Interviewer: How does a binder grip a largely helical surface where arginine, histidine and aspartate sit among small nonpolar patches? It has to accommodate both signs of charge and satisfy the polar groups it covers. That is the problem facing a nanobody against this DUF1330 domain-containing protein from Pseudomonadota.

The target is: MPAAYMIVQIKITREEGWPEYRQKVAELFARHGGRHLVRGGPVEVLEGSYDGRRLVIFEFPSMDVIRSVWDSPDYAEVKKLREGAGELDVWAVPGV

The starting nanobody is: EVQLVESGGGVVQPGGSLRLSCAASGFTDNNYASYWYRQAAGIERELIAAIDPSGSTYYVDSVKGRFTISRDNSENTMYLQMNSLRAEDTGLYYCARVQSLDGLGPSWTKMIWGQGTLVTVSS

This is the structural model for those sequences.
Amino acid sequence: MPAAYMIVQIKITREEGWPEYRQKVAELFARHGGRHLVRGGPVEVLEGSYDGRRLVIFEFPSMDVIRSVWDSPDYAEVKKLREGAGELDVWAVPGV
Amino acid sequence: EVQLVESGGGVVQPGGSLRLSCAASGFTDNNYASYWYRQAAGIERELIAAIDPSGSTYYVDSVKGRFTISRDNSENTMYLQMNSLRAEDTGLYYCARVQSLDGLGPSWTKMIWGQGTLVTVSS
Repeated sequence: MPAAYMIVQIKITREEGWPEYRQKVAELFARHGGRHLVRGGPVEVLEGSYDGRRLVIFEFPSMDVIRSVWDSPDYAEVKKLREGAGELDVWAVPGV
Repeated sequence: EVQLVESGGGVVQPGGSLRLSCAASGFTDNNYASYWYRQAAGIERELIAAIDPSGSTYYVDSVKGRFTISRDNSENTMYLQMNSLRAEDTGLYYCARVQSLDGLGPSWTKMIWGQGTLVTVSS
């Protein structure tokens, strides 16, 4: 099965809880083979427009693993730390 | 060499129970999640259950309430208790575990697979 990618765009609207969320989600994702490829570094626009949100990309062993982590009770608990505190889009896509 | 070996498959009547085991050897780090997959004839292998090192579990809807995944860290063994078995549960059952790979350049993880154990649910 090919590697898969979780692509996250984030605008933080309330800072409380985010440091703990970032620590705990990184730990949880690592236990499922996730690793950061992009961790909110500066975006250089080469064409088109960019909405300014922080970009994070994780790589995981497969799409199935992403789904199992995202729907897990552990992630549901960690997600509470950022509940209502940001505007996010989270996508999962298979690699090649 | 890392290895996963499944056991406990067999033939069982509908409504019956089986307990599958997955023995892990050669792993130096137990801080990664483990999974059960199944493959029915003519269908892609599907994830059915996962367990995290903390003991947190995940199940797909079709097995939720009937199957229980568990892990014995002291024995390096994972289990799948299968109750209320149905004909559609027939298939080849694989255990899988995430392994961190180190090599030249950035480290990556991969899924390590067992060879599978056959479960047949039939009258």

Designer: The structures, and every verdict on whether binding rises, falls or holds, come from computation rather than measurement. Numbering runs sequentially along each chain, not by an antibody scheme. Each step is compared with the parent sequence, meaning the best design up to that point.

Interviewer: What does A50→Y + Y58→F do in the binder's CDR2 loop?

Designer: Predicted binding is reduced. In the parent sequence, A50 just grazes target S68, while Y58 lies against target S68 and D71. The variant has no reliable modelled placement. A bulky ring at 50 may crowd the helix, or the hydroxyl at 58 may be missed, but the effects can't be separated.

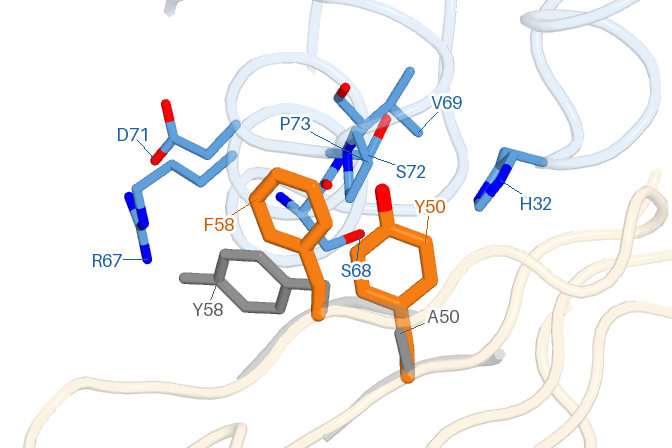
A50→Y + Y58→F laid onto the parent pose near target S68 and D71, with old side chains gray, new ones orange and target residues blue. Throughout, dashed lines are the polar contacts of just the one model drawn; the text follows the consensus of the predictions, so the two can differ.

Interviewer: And P53→L, in the same loop?

Designer: It underperforms in silico. P53 rests against target R31, and where leucine would sit is uncertain. Proline's compact ring may supply both a contact surface and a backbone restraint that leucine cannot match.

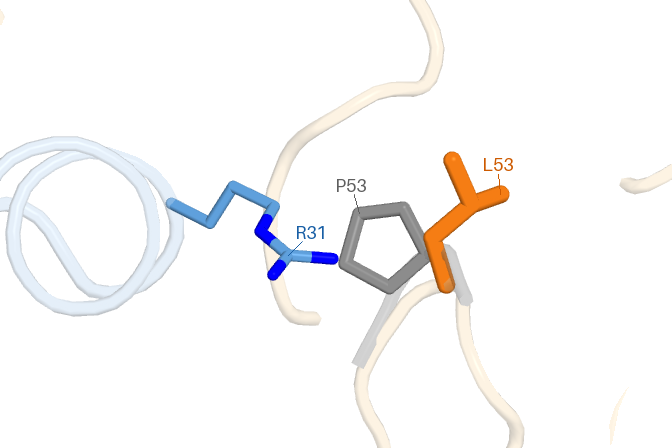
P53→L beside target R31.

Interviewer: How about Y32→G + D52→R, across CDR1 and CDR2?

Designer: That pair is expected to reduce affinity. Y32 touches target R31, while D52 forms a salt bridge with that arginine and a hydrogen bond to target H32. No dependable complex emerges for the variant. Plausibly, removing the ring and reversing the charge leaves the target's arginine less covered and facing repulsion.

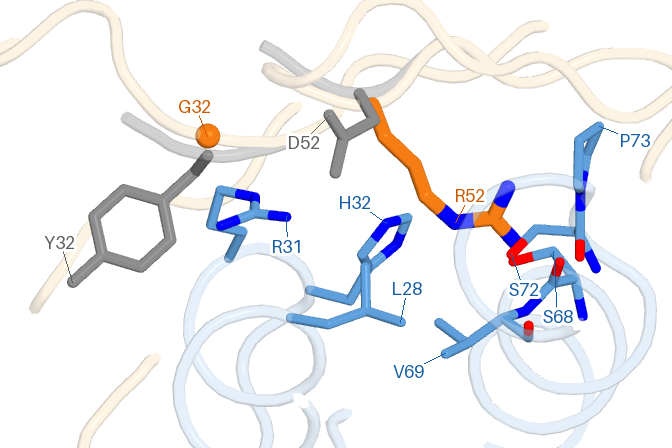
Y32→G + D52→R overlaid on the parent pose, near target R31 and H32.

Interviewer: What happens with Y35→E + D52→E?

Designer: It is inferior by the score. Y35, in CDR1, hydrogen-bonds to target H32 and contacts target V65. Glutamate there would put charge beside a nonpolar side chain, while at 52 it keeps the charge but lengthens the reach toward target R31. Either could hurt, and the new contacts are unresolved.

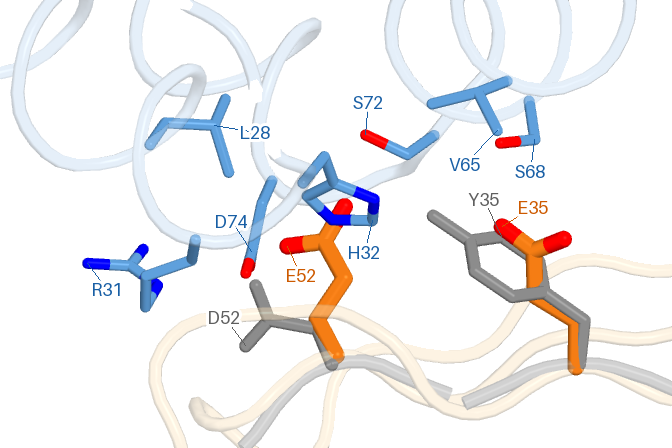
Y35→E + D52→E on the parent pose, with target R31, H32 and V65.

Interviewer: Take A33→V + W108→G, in CDR1 and CDR3.

Designer: Predicted binding falls. A33 makes a backbone-to-backbone hydrogen bond with target R31 and nestles against target H32, whereas W108 only brushes target R35. The variant's position is uncertain. Valine's branch might obstruct the close backbone approach, though losing tryptophan could also contribute.

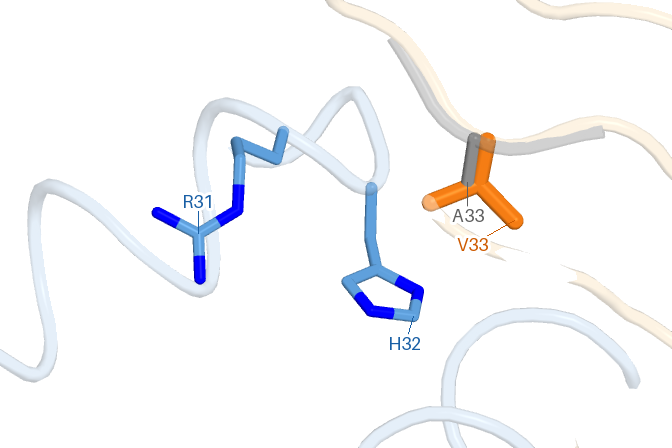
A33→V next to target R31 and H32.

Interviewer: What about A33→Q alone?

Designer: It underperforms in silico, so the starting design remains the parent sequence. No trustworthy arrangement is found with glutamine. Its backbone could in principle make the same bond to target R31, which suggests that the trouble is room for the side chain near target H32.

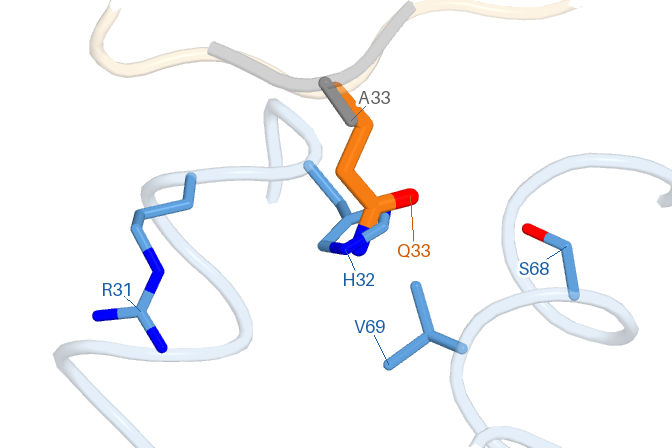
A33→Q superimposed on the parent pose, by target R31 and H32.

Interviewer: How does N31→Q + V98→I fare, in CDR1 and CDR3?

Designer: Predicted binding is improved, and both substitutions are carried forward. N31 lies against target R31, which Q31 only skims. I98 keeps valine's contact with target H32 and also reaches target G33. Meanwhile, the hydrogen bonds from binder D52 to target H32 and from binder T109 to the target G33 backbone disappear. Isoleucine's extra carbon may fill space well enough to compensate, but neither substitution is isolated.

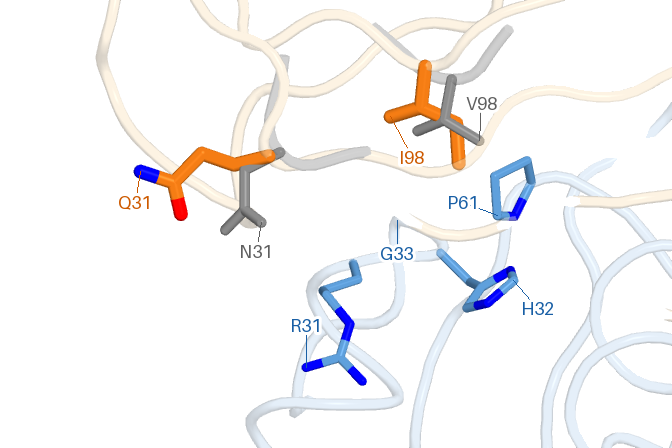
N31→Q + V98→I with target R31, H32, G33 and P61.

Interviewer: What comes of T109→I in CDR3?

Designer: Predicted binding is essentially unchanged, so threonine stays. T109 now has only a glancing contact with target G33. Isoleucine sits more fully against it, and binder I98 gains contact with target P61. The added packing brings no clear computed advantage.

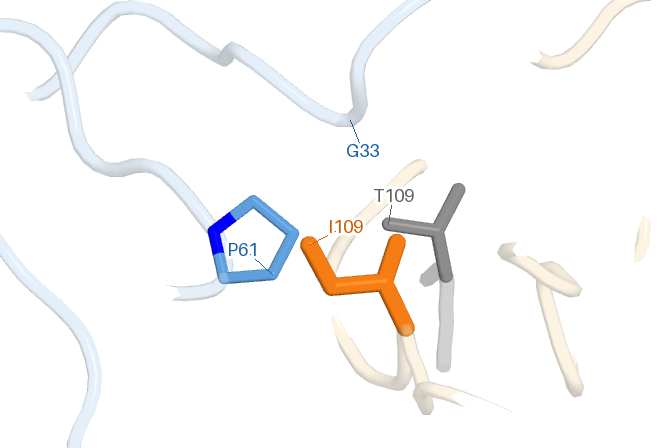
T109→I near target G33 and P61.

Interviewer: And A33→H in CDR1?

Designer: It is expected to reduce affinity sharply. Alanine's backbone bond to target R31 and its fit against target H32 give way to an ill-defined complex. An imidazole ring is probably too large where the backbones come so close.

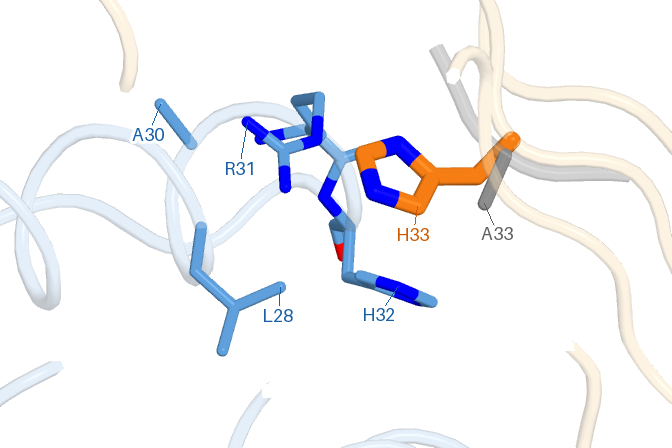
A33→H placed on the parent pose, beside target A30, R31 and H32.

Interviewer: What does Y35→E do by itself?

Designer: It is far inferior by the score. Tyrosine offers a hydrogen bond to target H32 and a nonpolar surface to target V65, and the glutamate variant cannot be placed with confidence. A shorter, charged side chain seems unable to do both jobs. This substitution is unfavorable even with binder D52 intact.

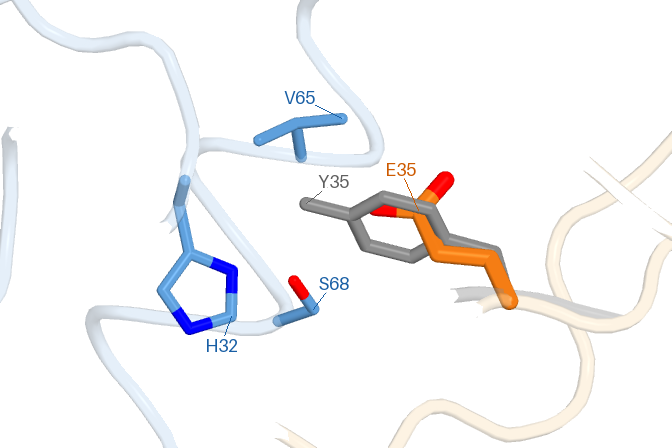
Y35→E laid over the parent pose, with target H32, V65 and S68.

Interviewer: Consider A33→Q + Y58→Q.

Designer: Predicted binding is greatly reduced. In this parent sequence Y58 spreads across target R67, S68 and D71, a stretch of helix that glutamine may cover poorly. The variant's contacts are unknown, though, and A33→Q is unfavorable alone, so the cost of changing Y58 remains open.

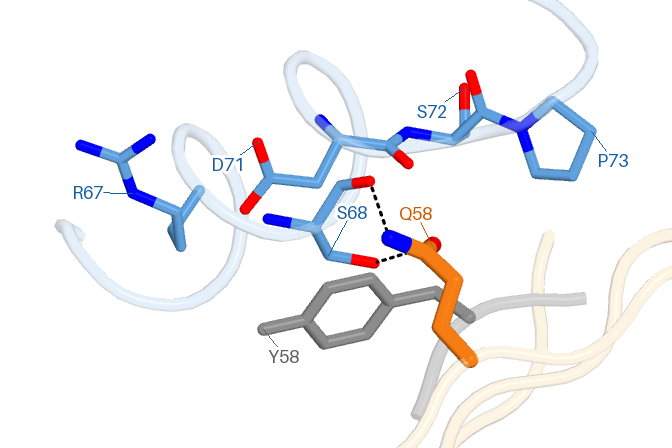
Y58→Q alongside target R67, S68 and D71.

Interviewer: Where does Y32→G + D52→F land?

Designer: It underperforms heavily in silico. Y32 now meets target A30 and R31, and D52 pairs with target R31 while touching target H32. Phenylalanine would remove a like-charge encounter with target D74, but also the salt bridge, and glycine offers no side chain to pack. With no settled geometry, I can only infer that the losses outweigh any relief.

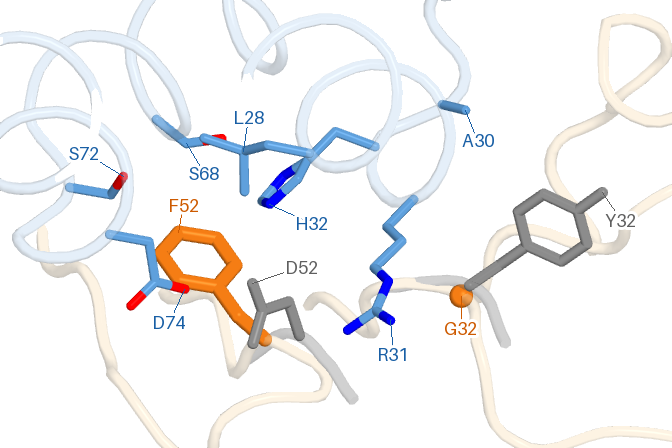
Y32→G + D52→F among target A30, R31, H32 and D74.

Interviewer: What about S107→G in CDR3?

Designer: It is expected to enhance affinity greatly, and it joins the parent sequence. Serine and glycine both merely graze target R35, so the local contact doesn't explain the gain. Elsewhere, binder L47 picks up target V65, and binder D52 regains its hydrogen bond to target H32. Glycine allows backbone angles that are costly for serine, which might let the loop relax and the whole binder seat better.

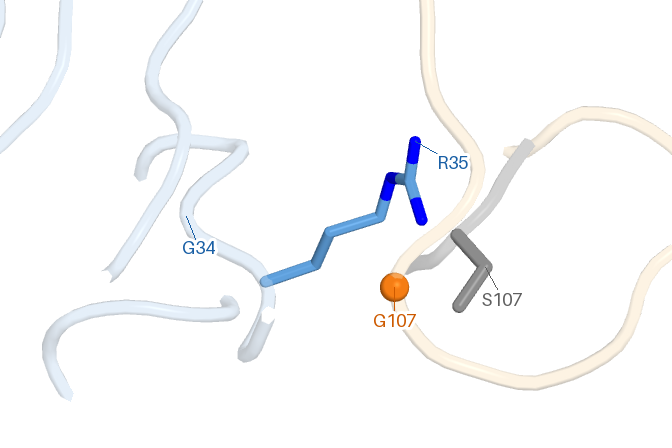
S107→G near target G34 and R35.

Interviewer: And S100→P + D102→P, in the same loop?

Designer: The pair outperforms the parent sequence in silico, and both are kept. Neither position holds a lasting contact with the target, before or after. Prolines restrict the backbone and might favor the loop's bound shape, but that is conjecture, and neither can be credited individually.

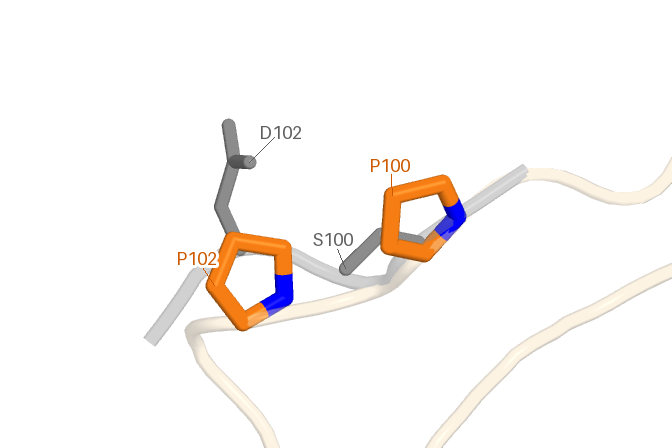
S100→P + D102→P, with no target residue close enough to be drawn.

Interviewer: How does A33→M + S54→G compare?

Designer: It is much inferior by the score. A33 sits against target R31 and H32, and S54 in CDR2 hydrogen-bonds to target D74. The variant finds no convincing orientation. Methionine may overfill alanine's space, while glycine removes a hydroxyl suited to the target's carboxylate. Their shares of the loss are unknown.

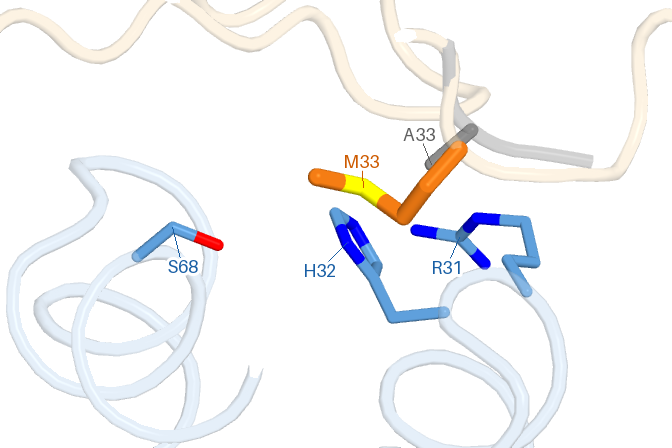
A33→M set onto the parent pose, near target R31, H32 and S68.

Interviewer: What is the result for A33→V alone?

Designer: Predicted binding drops steeply, this time with binder W108 in place. Again the bound geometry is uncertain. Even this modest enlargement appears to interfere with the approach to target R31 and H32. Together with glutamine and histidine, valine points to size as the likely constraint, whatever the polarity.

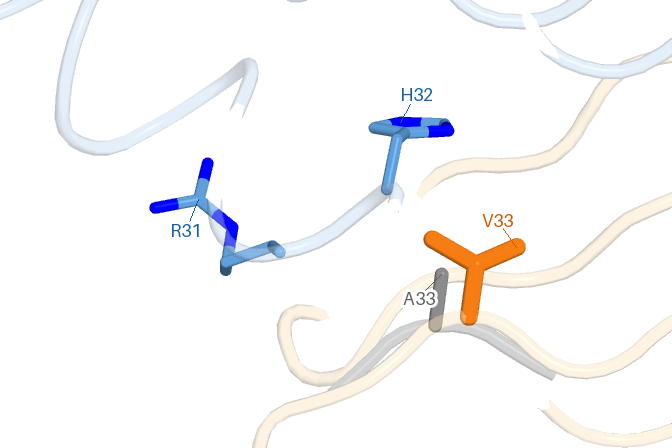
A33→V beside target R31 and H32.

Interviewer: And Y35→S in CDR1?

Designer: A large reduction in affinity is expected, and the variant has no well-defined placement. Serine keeps a hydroxyl, but probably cannot reach target H32 or cover target V65. As with glutamate, the likely deficit is the ring that both packs and positions the polar group.

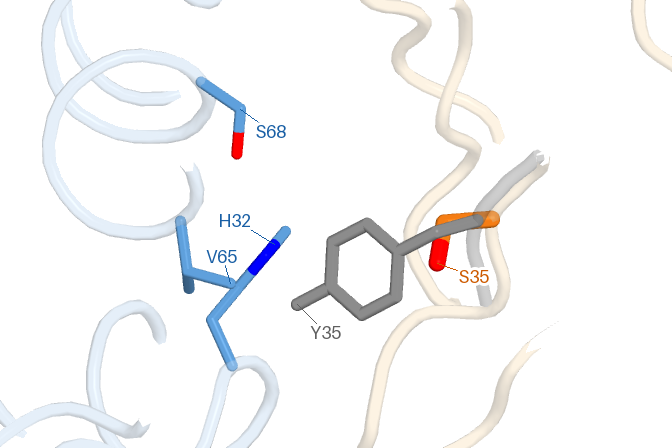
Y35→S overlaid on the parent pose, with target H32, V65 and S68.

Interviewer: What does I98→L do in CDR3?

Designer: It leaves predicted binding about the same, so isoleucine is retained. I98 contacts target H32 and G33, whereas leucine keeps only the histidine, and binder Y32 loses touch with target A30. The position seems to tolerate either branching pattern.

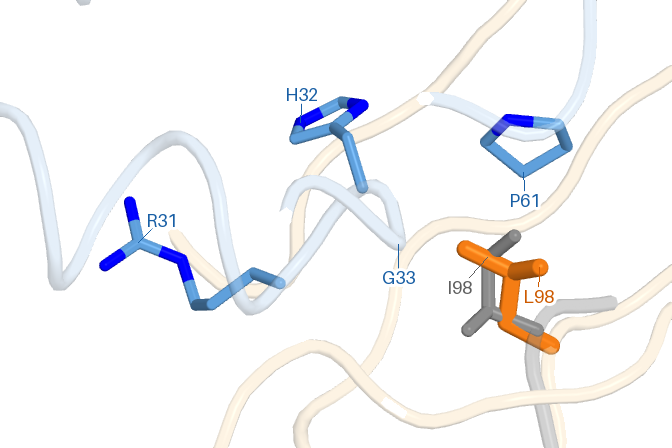
I98→L with target R31, H32, G33 and P61.

Interviewer: Which design stands highest overall?

Designer: The one carrying N31→Q + V98→I + S100→P + D102→P + S107→G. It is far superior to the start by the score, and its interface is predicted with confidence.

Its sequence is: EVQLVESGGGVVQPGGSLRLSCAASGFTDNQYASYWYRQAAGIERELIAAIDPSGSTYYVDSVKGRFTISRDNSENTMYLQMNSLRAEDTGLYYCARIQPLPGLGPGWTKMIWGQGTLVTVSS

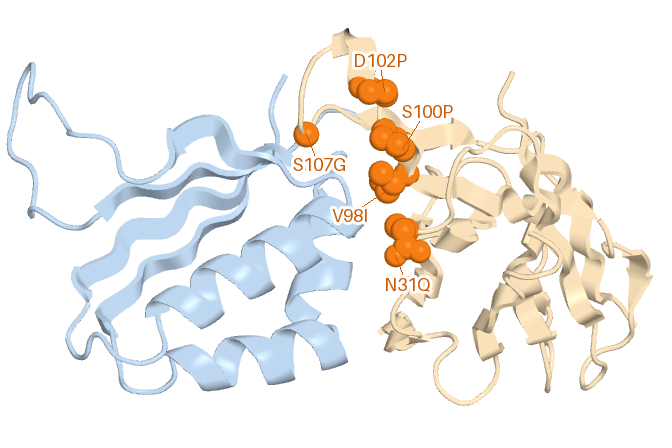
The whole final complex, with the target pale blue, the binder pale orange and side chains that differ from the start as orange spheres.

Interviewer: So what does this target want from a binder?

Designer: The predictions favor a close fit around target R31 and H32. That means a small alanine at binder position 33, where the backbones meet, and a tyrosine at 35 to span target H32 and V65. Binder D52 supplies the opposite charge for the target's arginine, with binder Y32 and P53 packed around it. The cases for A33, Y35 and P53 rest on single substitutions, while those for Y32 and D52 come only from pairs.

Around that center, the modelled interface has binder S54 and S56 hydrogen-bonding to target D74, and binder Y58 covering target S68 and D71. Framework residues contribute too, with Y37 and W113 against target M1 and L47 against target D64 and S68. In CDR3, isoleucine or leucine at 98 suits target H32, while W108, T109 and M111 meet target R35, G33 and P61 respectively. Glycine at 107 and the proline pair at 100 and 102 are favored, perhaps for loop shape.

The predictions argue against enlarging binder A33, trading Y35 for a short polar or acidic residue, putting leucine at 53, or giving up the Y32 ring and the D52 charge together.